A phenylalanine on one of the target's helices lies where two binder helices meet, touched by both. Near it are leucines and a patch of lysines and arginines. The target is a PIN domain-containing protein from Bacteroidota, and the binder is a 63-residue minibinder.

Target: MRVFVDANVIISVLNKEYPLFTYSARVLSLCSHPRFMVYASPLSLAIAFYFATKKSGEVRAKQKIARLLDYLKITSIDEGTVLCAAKNPAVHDFEDGMQFYAAHNHACEVIVTENKEDFYFGHIPALNCEEFLRRHVQGKLATL

Starting binder: TLRARVDEVAEGASPDARRMIDLILPLAVDPEEAEAEDGDEADDQRMLATALLIKRQYEALDQ

Backbone model:
């Protein structure tokens, strides 16, 4: 299963932001499981670096991201991605449009985001971390 | 120490689950936090619960 995660999923892990960390850490931990391929866009990494720098400083923030890149797969954002986002009249937030088309162009089957309403214009299901784990990872284990 | 408690919780975890526990939990902790003598027990319990949940989700997926 190809899964796209937004910037907040990554940020909440790097900055240990509760309550989301409990779920986002588990979503990211799927990077090593053969049933999943976990993707993020370069845009999400840039946003995560900015917020991780605020907490941990630039050097450590870069080191944390580099460790994730051993397992996390990265989409491209090319001219086609940008133009699709710009030309879709239902896209109001340009950043969300680029994130969607990055996921689409890498055949991602789910977008994991706490802001599900931001992806109303697209056909890829948007789930928050808890819903994703419940539907695809047997959510009964999430009660611990 | 938190590391020792994580190792106890992760006992019997699959290699892939253990690899993810060892990646993700240290990302969330800066050296200054790791060096604190008294620590934050509530935060430590949340970290231990997270390690256990990673272990158990891998067990469920590997069935």
């Amino acid at each position: 299963m190809r899964v796209f995660v937004d910037a907040n999923v990554i940020i909440s892990v790097l900055n240990k932001e509760y309550p989301l960390f409990t779920y986002s850490a588990r979503v990211l931990s799927l990077c090593s499981h053969p049933r999943f391929m976990v993707y993020a866009s370069p845009l999400s990494l840039a946003i995560a670096f900015y917020f991780a720098t605020k907490k941990s400083g630039e050097v450590r923030a870069k080191q944390k991201i580099a460790r994730l890149l051993d397992y996390l797969k990265i989409t491209s954002i090319d001219e086609g991605t940008v133009l699709c986002a710009a030309k879709n009249p239902a896209v109001h937030d340009f950043e969300d449009g680029m994130q969607f088309y990055a996921a689409h162009n890498h055949a991602c089957e789910v977008i994991v985001t706490e802001n599900k309403e931001d992806f109303y214009f697209g056909h890829i299901p948007a789930l928050n971390c808890e819903e994703f784990l419940r539907r695809h990872v047997q959510g009964k284990l999430a009660t611990l | 120490t938190l590391r020792a408690r994580v190792d106890e919780v992760a006992e019997g975890a699959s290699p892939d689950a253990r690899r993810m526990i060892d990646l993700i939990l240290p990302l969330a902790v800066d050296p200054e936090e790791a060096e604190a003598e008294d620590g934050d027990e509530a935060d430590d319990q949340r970290m231990l619960a997270t390690a256990l949940l990673i272990k158990r989700q891998y067990e469920a997926l590997d069935q």

Every structure and every change in binding here is a prediction, not a measurement. Each step mutates the incumbent, the best binder so far.

## Step 1: Met20

With M20I, predicted affinity falls. The binder's Met20, in helix 2, lies against target Ser29, Ser32 and Tyr71. Isoleucine keeps these and adds Cys31, but binder Arg19 loses target Tyr71. Perhaps a branched side chain fits less comfortably than flexible methionine. We keep Met20.

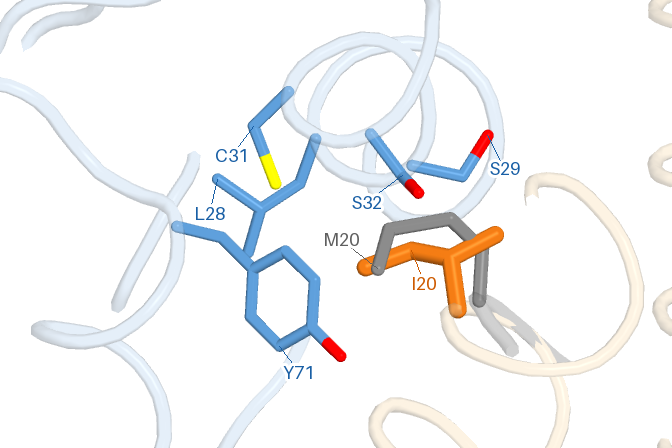
M20I beside target Ser29, Cys31, Ser32 and Tyr71, with the old side chain gray, the new one orange and target residues blue. These views use one predicted model apiece and draw its polar contacts as dashes; the discussion ignores those that don't recur across predictions.

## Step 2: Leu25

L25A lowers predicted affinity. The leucine only grazes target Phe21, yet removing it costs polar contacts elsewhere, to target Ser32, Lys55 and Tyr18. It may support the binder's own shape, and it stays.

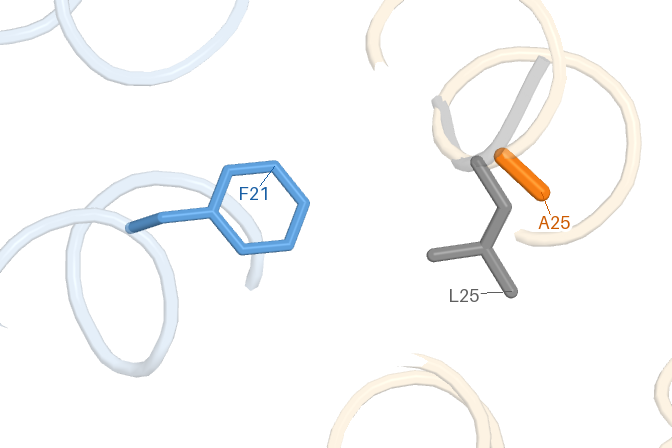
L25A near target Phe21.

## Step 3: Pro26

Predicted affinity rises with P26F. Proline hardly reaches target Arg67, whereas phenylalanine lies against Arg60, Gln63, Lys64 and Arg67. Their long side chains offer a ring plenty of carbon surface, and removing proline may also steady helix 2. This becomes the incumbent.

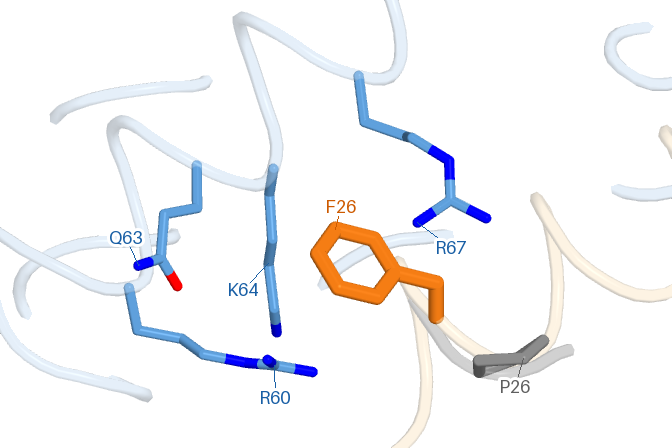
P26F with target Arg60, Gln63, Lys64 and Arg67.

## Step 4: Four positions in helices 2 and 4

D22Q/T50V/L53E/E59R raises predicted affinity, and we carry all four forward. Valine trades threonine's hydroxyl for a methyl, keeping target Phe21 and adding Thr22 and Leu144. Glu53 keeps leucine's contacts, reaches target Ala142 and forms a salt bridge with Arg26. The binder's Gln22 only brushes the target, and Arg59 makes no lasting contact. We cannot assign the gain to one mutation.

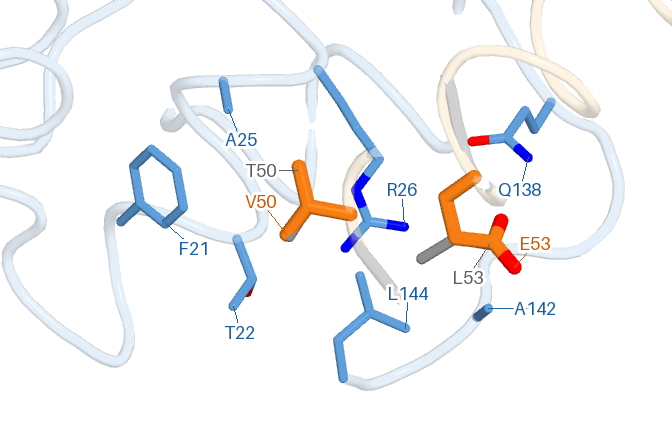
L53E and T50V with target Phe21, Thr22, Arg26, Ala142 and Leu144.

## Step 5: Ile24, Met47, Glu53 and Leu61

For I24M/M47E/E53M/L61I, predicted affinity falls. Binder positions 24 and 47 both lose target Phe21, though Glu47 pairs with Lys16. Met53 gives up the bridge to target Arg26, while Ile61 keeps leucine's partners. Uncovering Phe21 is one plausible cost among several, and the set is dropped.

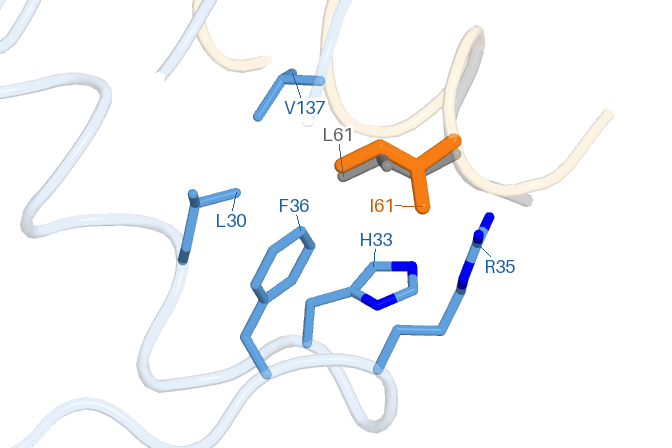
L61I against target His33, Arg35, Phe36 and Val137.

## Step 6: Arg46

R46V leaves predicted affinity about level. Valine rests on target Tyr18, as arginine does, and also reaches Phe21. The positive charge seems dispensable here, but the incumbent stays.

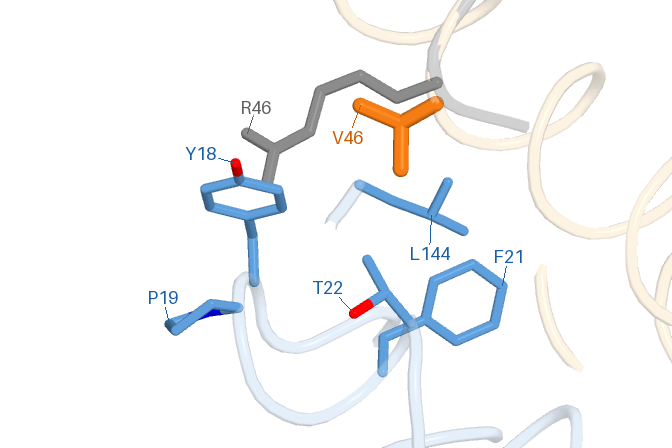
R46V near target Tyr18 and Phe21.

## Step 7: Asp30

Predicted affinity barely moves with D30E. From this binder loop, either acid hydrogen-bonds to target Ser56 and forms salt bridges with Arg60 and Lys64. The basic patch apparently accepts both lengths, and we retain aspartate.

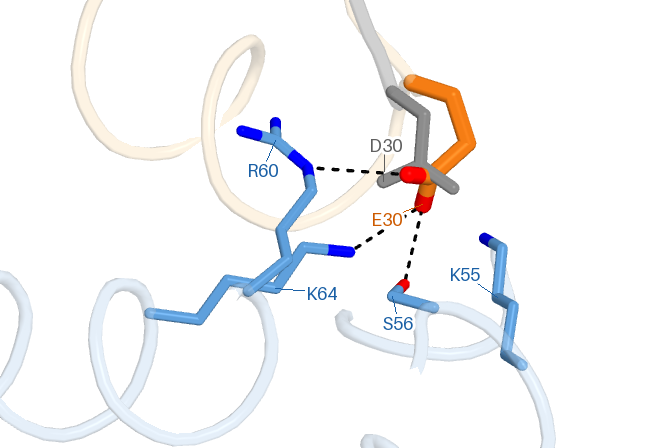
D30E among target Ser56, Arg60 and Lys64.

## Step 8: Phe26

With F26L, predicted affinity holds about steady. Leucine keeps target Arg67 but loses Gln63 and Lys64. The earlier gain may therefore owe more to replacing proline than to adding a ring. Phenylalanine remains.

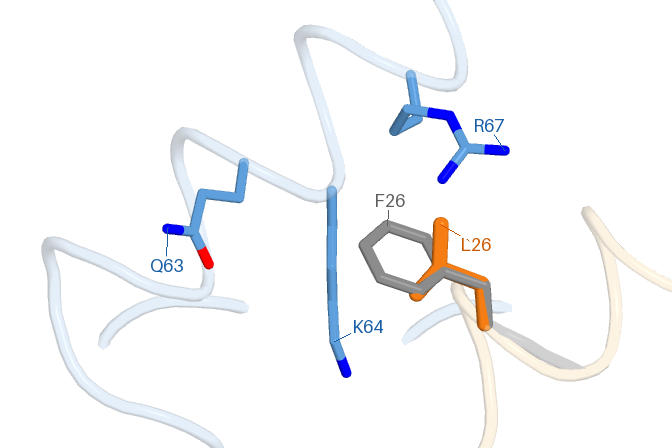
F26L beside target Gln63, Lys64 and Arg67.

## Step 9: Asp43

D43E makes little difference to predicted affinity. The longer acid in helix 4 preserves the salt bridge with target Lys16 and adds a hydrogen bond to Tyr18. An exposed hydrogen bond competes with water, which may limit its value. We keep Asp43.

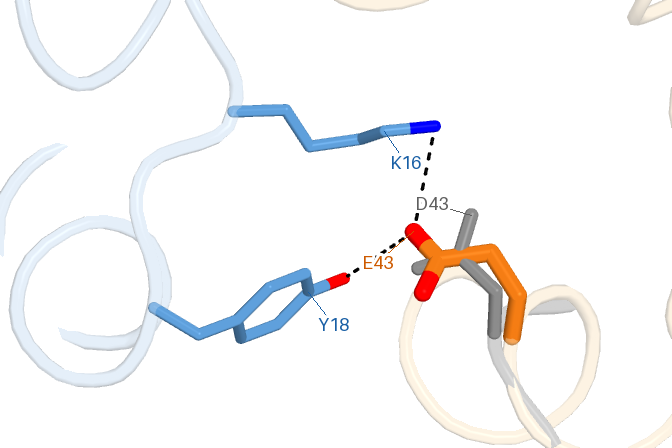
D43E with target Lys16 and Tyr18.

## Step 10: Four positions in helix 4

D43E/D44Q/M47F/E53L leaves predicted affinity roughly unchanged and is not adopted. Glu43 still pairs with target Lys16, and position 44 stays out of contact. Phe47 keeps target Phe21, loses Lys16 and gains a backbone hydrogen bond with Tyr18. Leu53 touches target Arg26 without a salt bridge, so that bridge looks optional, unless the other mutations compensate.

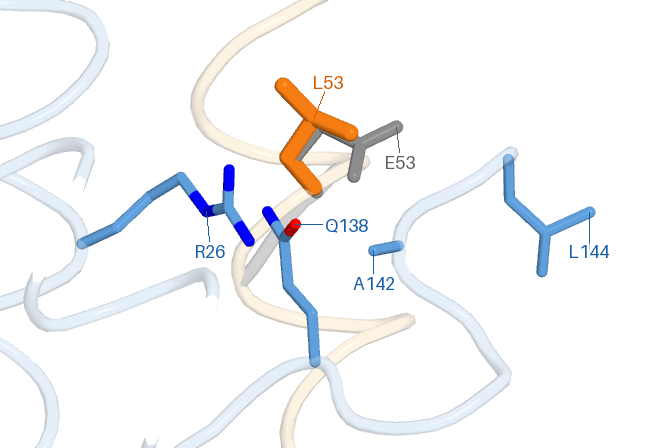
E53L near target Arg26, Ala142 and Leu144.

## Step 11: Leu23, Glu32, Tyr58 and Leu61

Predicted affinity falls sharply with L23Q/E32D/Y58E/L61P, and we discard it. The binder shifts on the target. Gln23 leaves target Arg67 and Leu68, Glu58 loses tyrosine's hold around Ser29 and His33, and Pro61 loses all steady contact. Asp32 still pairs with target Arg60. Losing three large packing side chains, with a proline entering helix 4, probably unseats the binder.

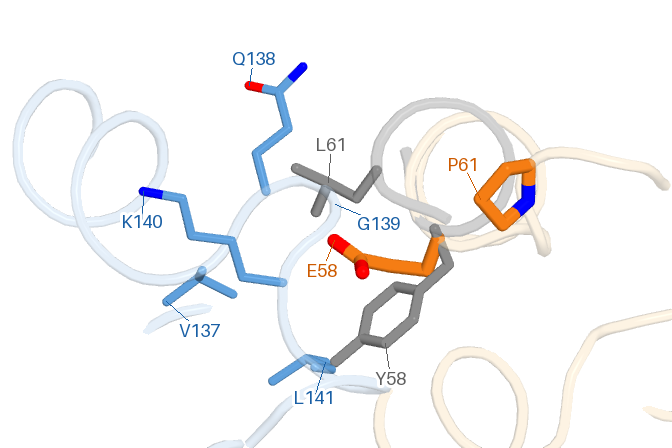
Y58E and L61P near target Val137 and Leu141, with the old binder laid onto the new pose.

## Step 12: Asp30, Glu53, Gln57 and Asp62

D30L/E53W/Q57E/D62A brings a large fall in predicted affinity. Leu30 cannot form salt bridges with target Arg60 and Lys64. Glu57 loses glutamine's hydrogen bonds to target Ser29 and the Arg26 backbone, bonding to His33 instead, while Ala62 lets His33 go. Trp53 reaches target Leu30, Leu133 and Val137, but the polar losses may outweigh that packing. The incumbent stands.

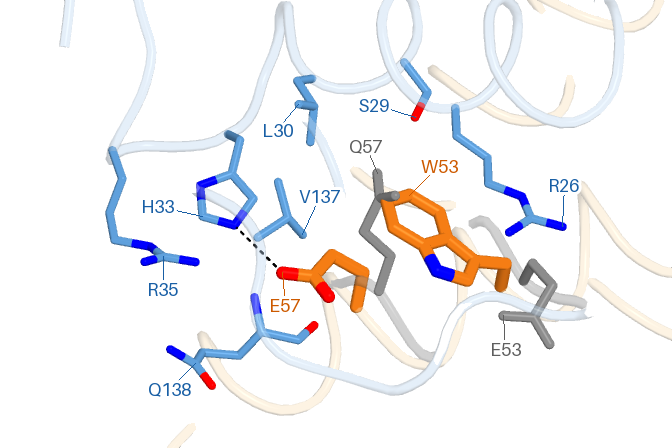
E53W and Q57E among target Arg26, Ser29, Leu30, His33 and Val137.

## Step 13: Ile24, Leu27, Asp30 and Glu53

With I24L/L27V/D30Q/E53M, predicted affinity falls, so we leave it behind. Leu24 loses target Phe21 and Leu28, and the shorter Val27 no longer reaches Val13. Gln30 hydrogen-bonds to target Ser56 and Lys64 but carries no charge, and Met53 loses the Arg26 bridge. Looser packing and lost charge pairs could both contribute.

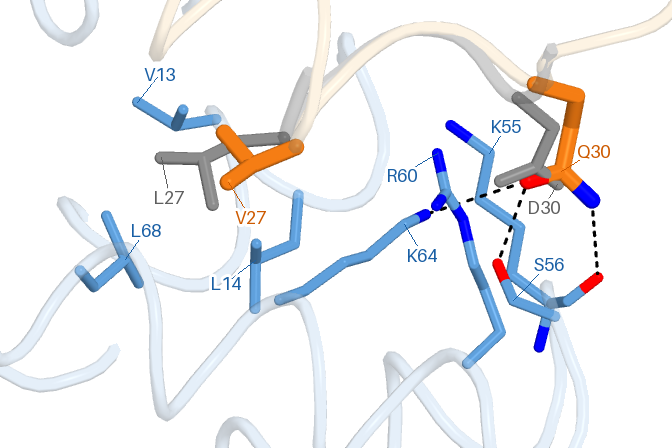
L27V and D30Q with target Val13, Leu14, Ser56, Lys64 and Leu68.

## Step 14: Ala28, Asp43, Arg46 and Arg56

A28V/D43E/R46Y/R56Y sends predicted affinity steeply down and is set aside. Valine adds target Val13 to alanine's Lys16 and Phe21 but loses a backbone hydrogen bond with Lys55. Glu43 and Tyr46 keep their partners, and Tyr56 makes no steady contact. Since D43E alone is neutral and position 46 accepts valine, crowding at 28 is a suspect, though the contacts hardly explain so large a fall.

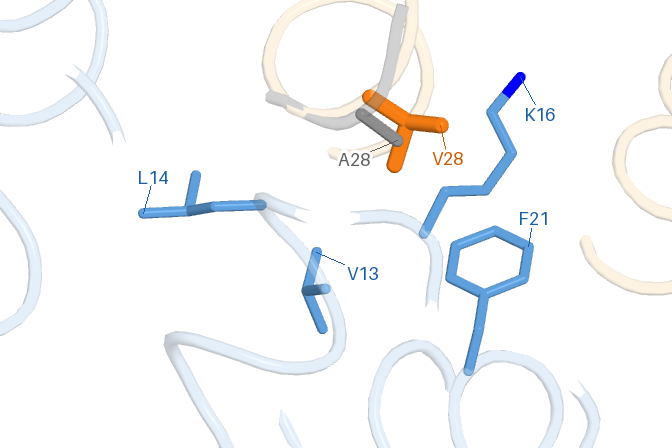
A28V against target Val13, Lys16 and Phe21.

## Step 15: Tyr58

Predicted affinity falls with Y58T. Tyrosine covers target Ser29, Ser32 and His33 and hydrogen-bonds to the backbone of Ser29 and His33. Threonine only skims His33. It too has a hydroxyl, but apparently lacks the reach and broad face needed here. Tyr58 stays.

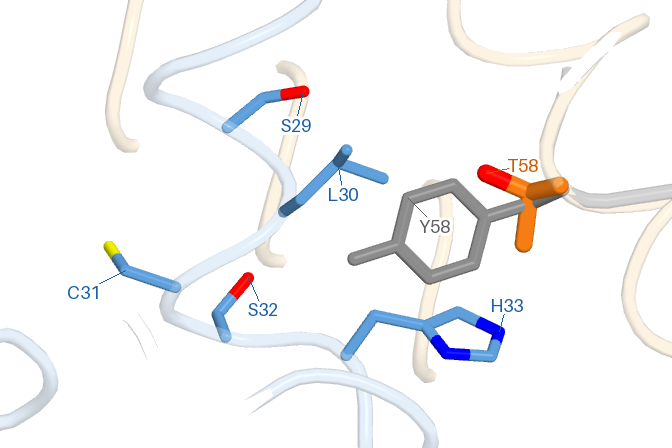
Y58T beside target Ser29, Ser32 and His33.

## Step 16: Asp30, Asp43, Glu53 and Gln57

For D30Y/D43M/E53G/Q57P, predicted affinity falls heavily. The binder cannot be placed reliably, so we have no new contacts to read. The mutations remove the acids facing target Arg60, Lys64, Lys16 and Arg26, along with Gln57's hydrogen-bonding amide. Glycine and proline may also destabilize helix 4. None is kept.

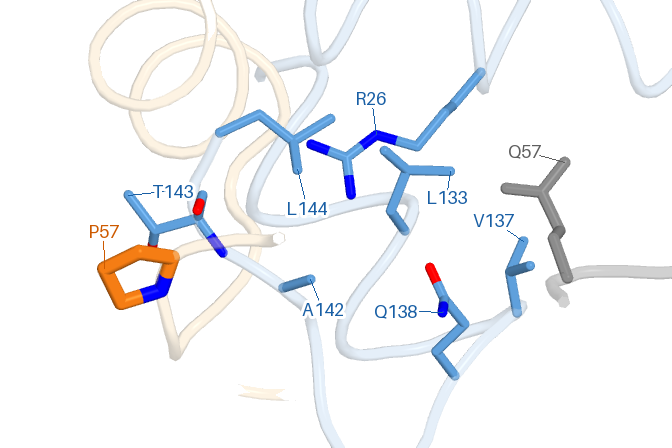
Q57P near target Arg26 and Val137, with the variant laid onto the earlier design's pose.

## Step 17: Ala49

A49R has little effect on predicted affinity. Alanine touches Leu144, the target's last residue, while arginine finds no steady partner. This edge contact appears to matter little, and we retain alanine.

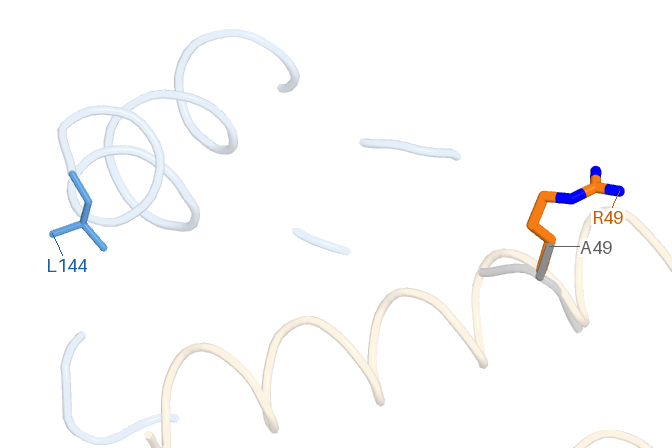
A49R near target Leu144.

## Step 18: Arg46

Predicted affinity is much the same with R46K. Lysine lies against target Tyr18, just as arginine and valine do, again suggesting a tolerant position. The incumbent is unchanged.

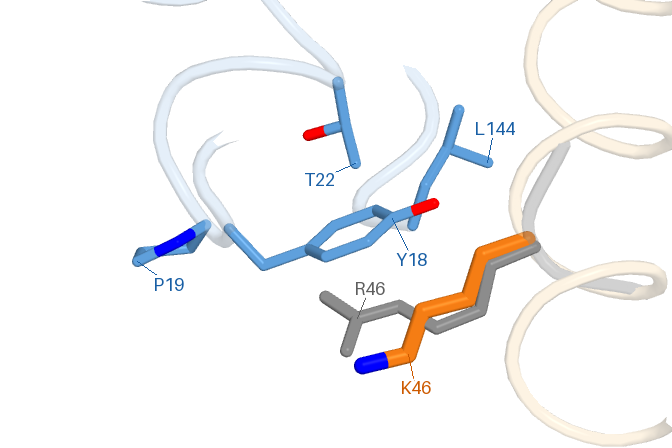
R46K beside target Tyr18.

## Step 19: Glu53

With E53D, predicted affinity stays about even. The shorter acid still touches target Arg26 but loses the salt bridge, along with Ala142 and Leu144. Like the leucine variant, it suggests these contacts are not essential. We keep glutamate.

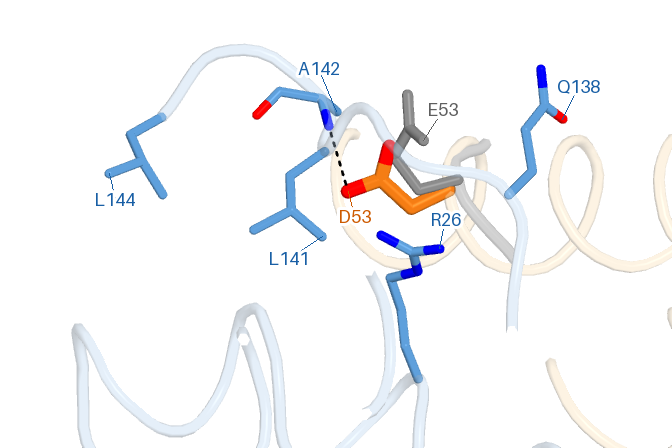
E53D with target Arg26, Ala142 and Leu144.

## What the predictions favor

The best design comes from step 4 and carries D22Q/P26F/T50V/L53E/E59R. Its predicted affinity is far above the starting binder's, and its interface is modelled with confidence.

Final binder: TLRARVDEVAEGASPDARRMIQLILFLAVDPEEAEAEDGDEADDQRMLAVALEIKRQYRALDQ

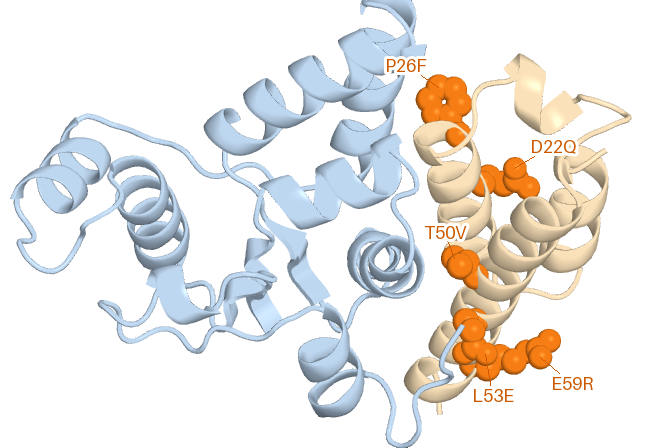
The final complex, with the target pale blue, the binder pale orange and the side chains that differ from the start as orange spheres.

The predictions favor nonpolar cover for target Phe21, Leu14 and Leu68, supplied by binder Leu23, Ile24, Leu27, a small Ala28, Met47 and Val50. Single mutations support methionine at 20, leucine at 25, and phenylalanine or leucine over proline at 26. They also support Tyr58, lying across target Ser29 to His33, where binder Gln57 and Leu61 add hydrogen bonds and packing nearby.

Around this core, the predictions favor acids facing the target's basic residues: aspartate or glutamate at 30 for Arg60 and Lys64, and at 43 for Lys16. That these need a charge is inferred only from combined mutations. Binder positions 46, 49 and 53 allow more freedom.

Avoid shrinking Tyr58 or Leu25, and be wary of uncovering target Phe21, enlarging binder Ala28, neutralizing the loop acid or putting proline into helix 4. Extra contacts alone do not ensure higher predicted affinity.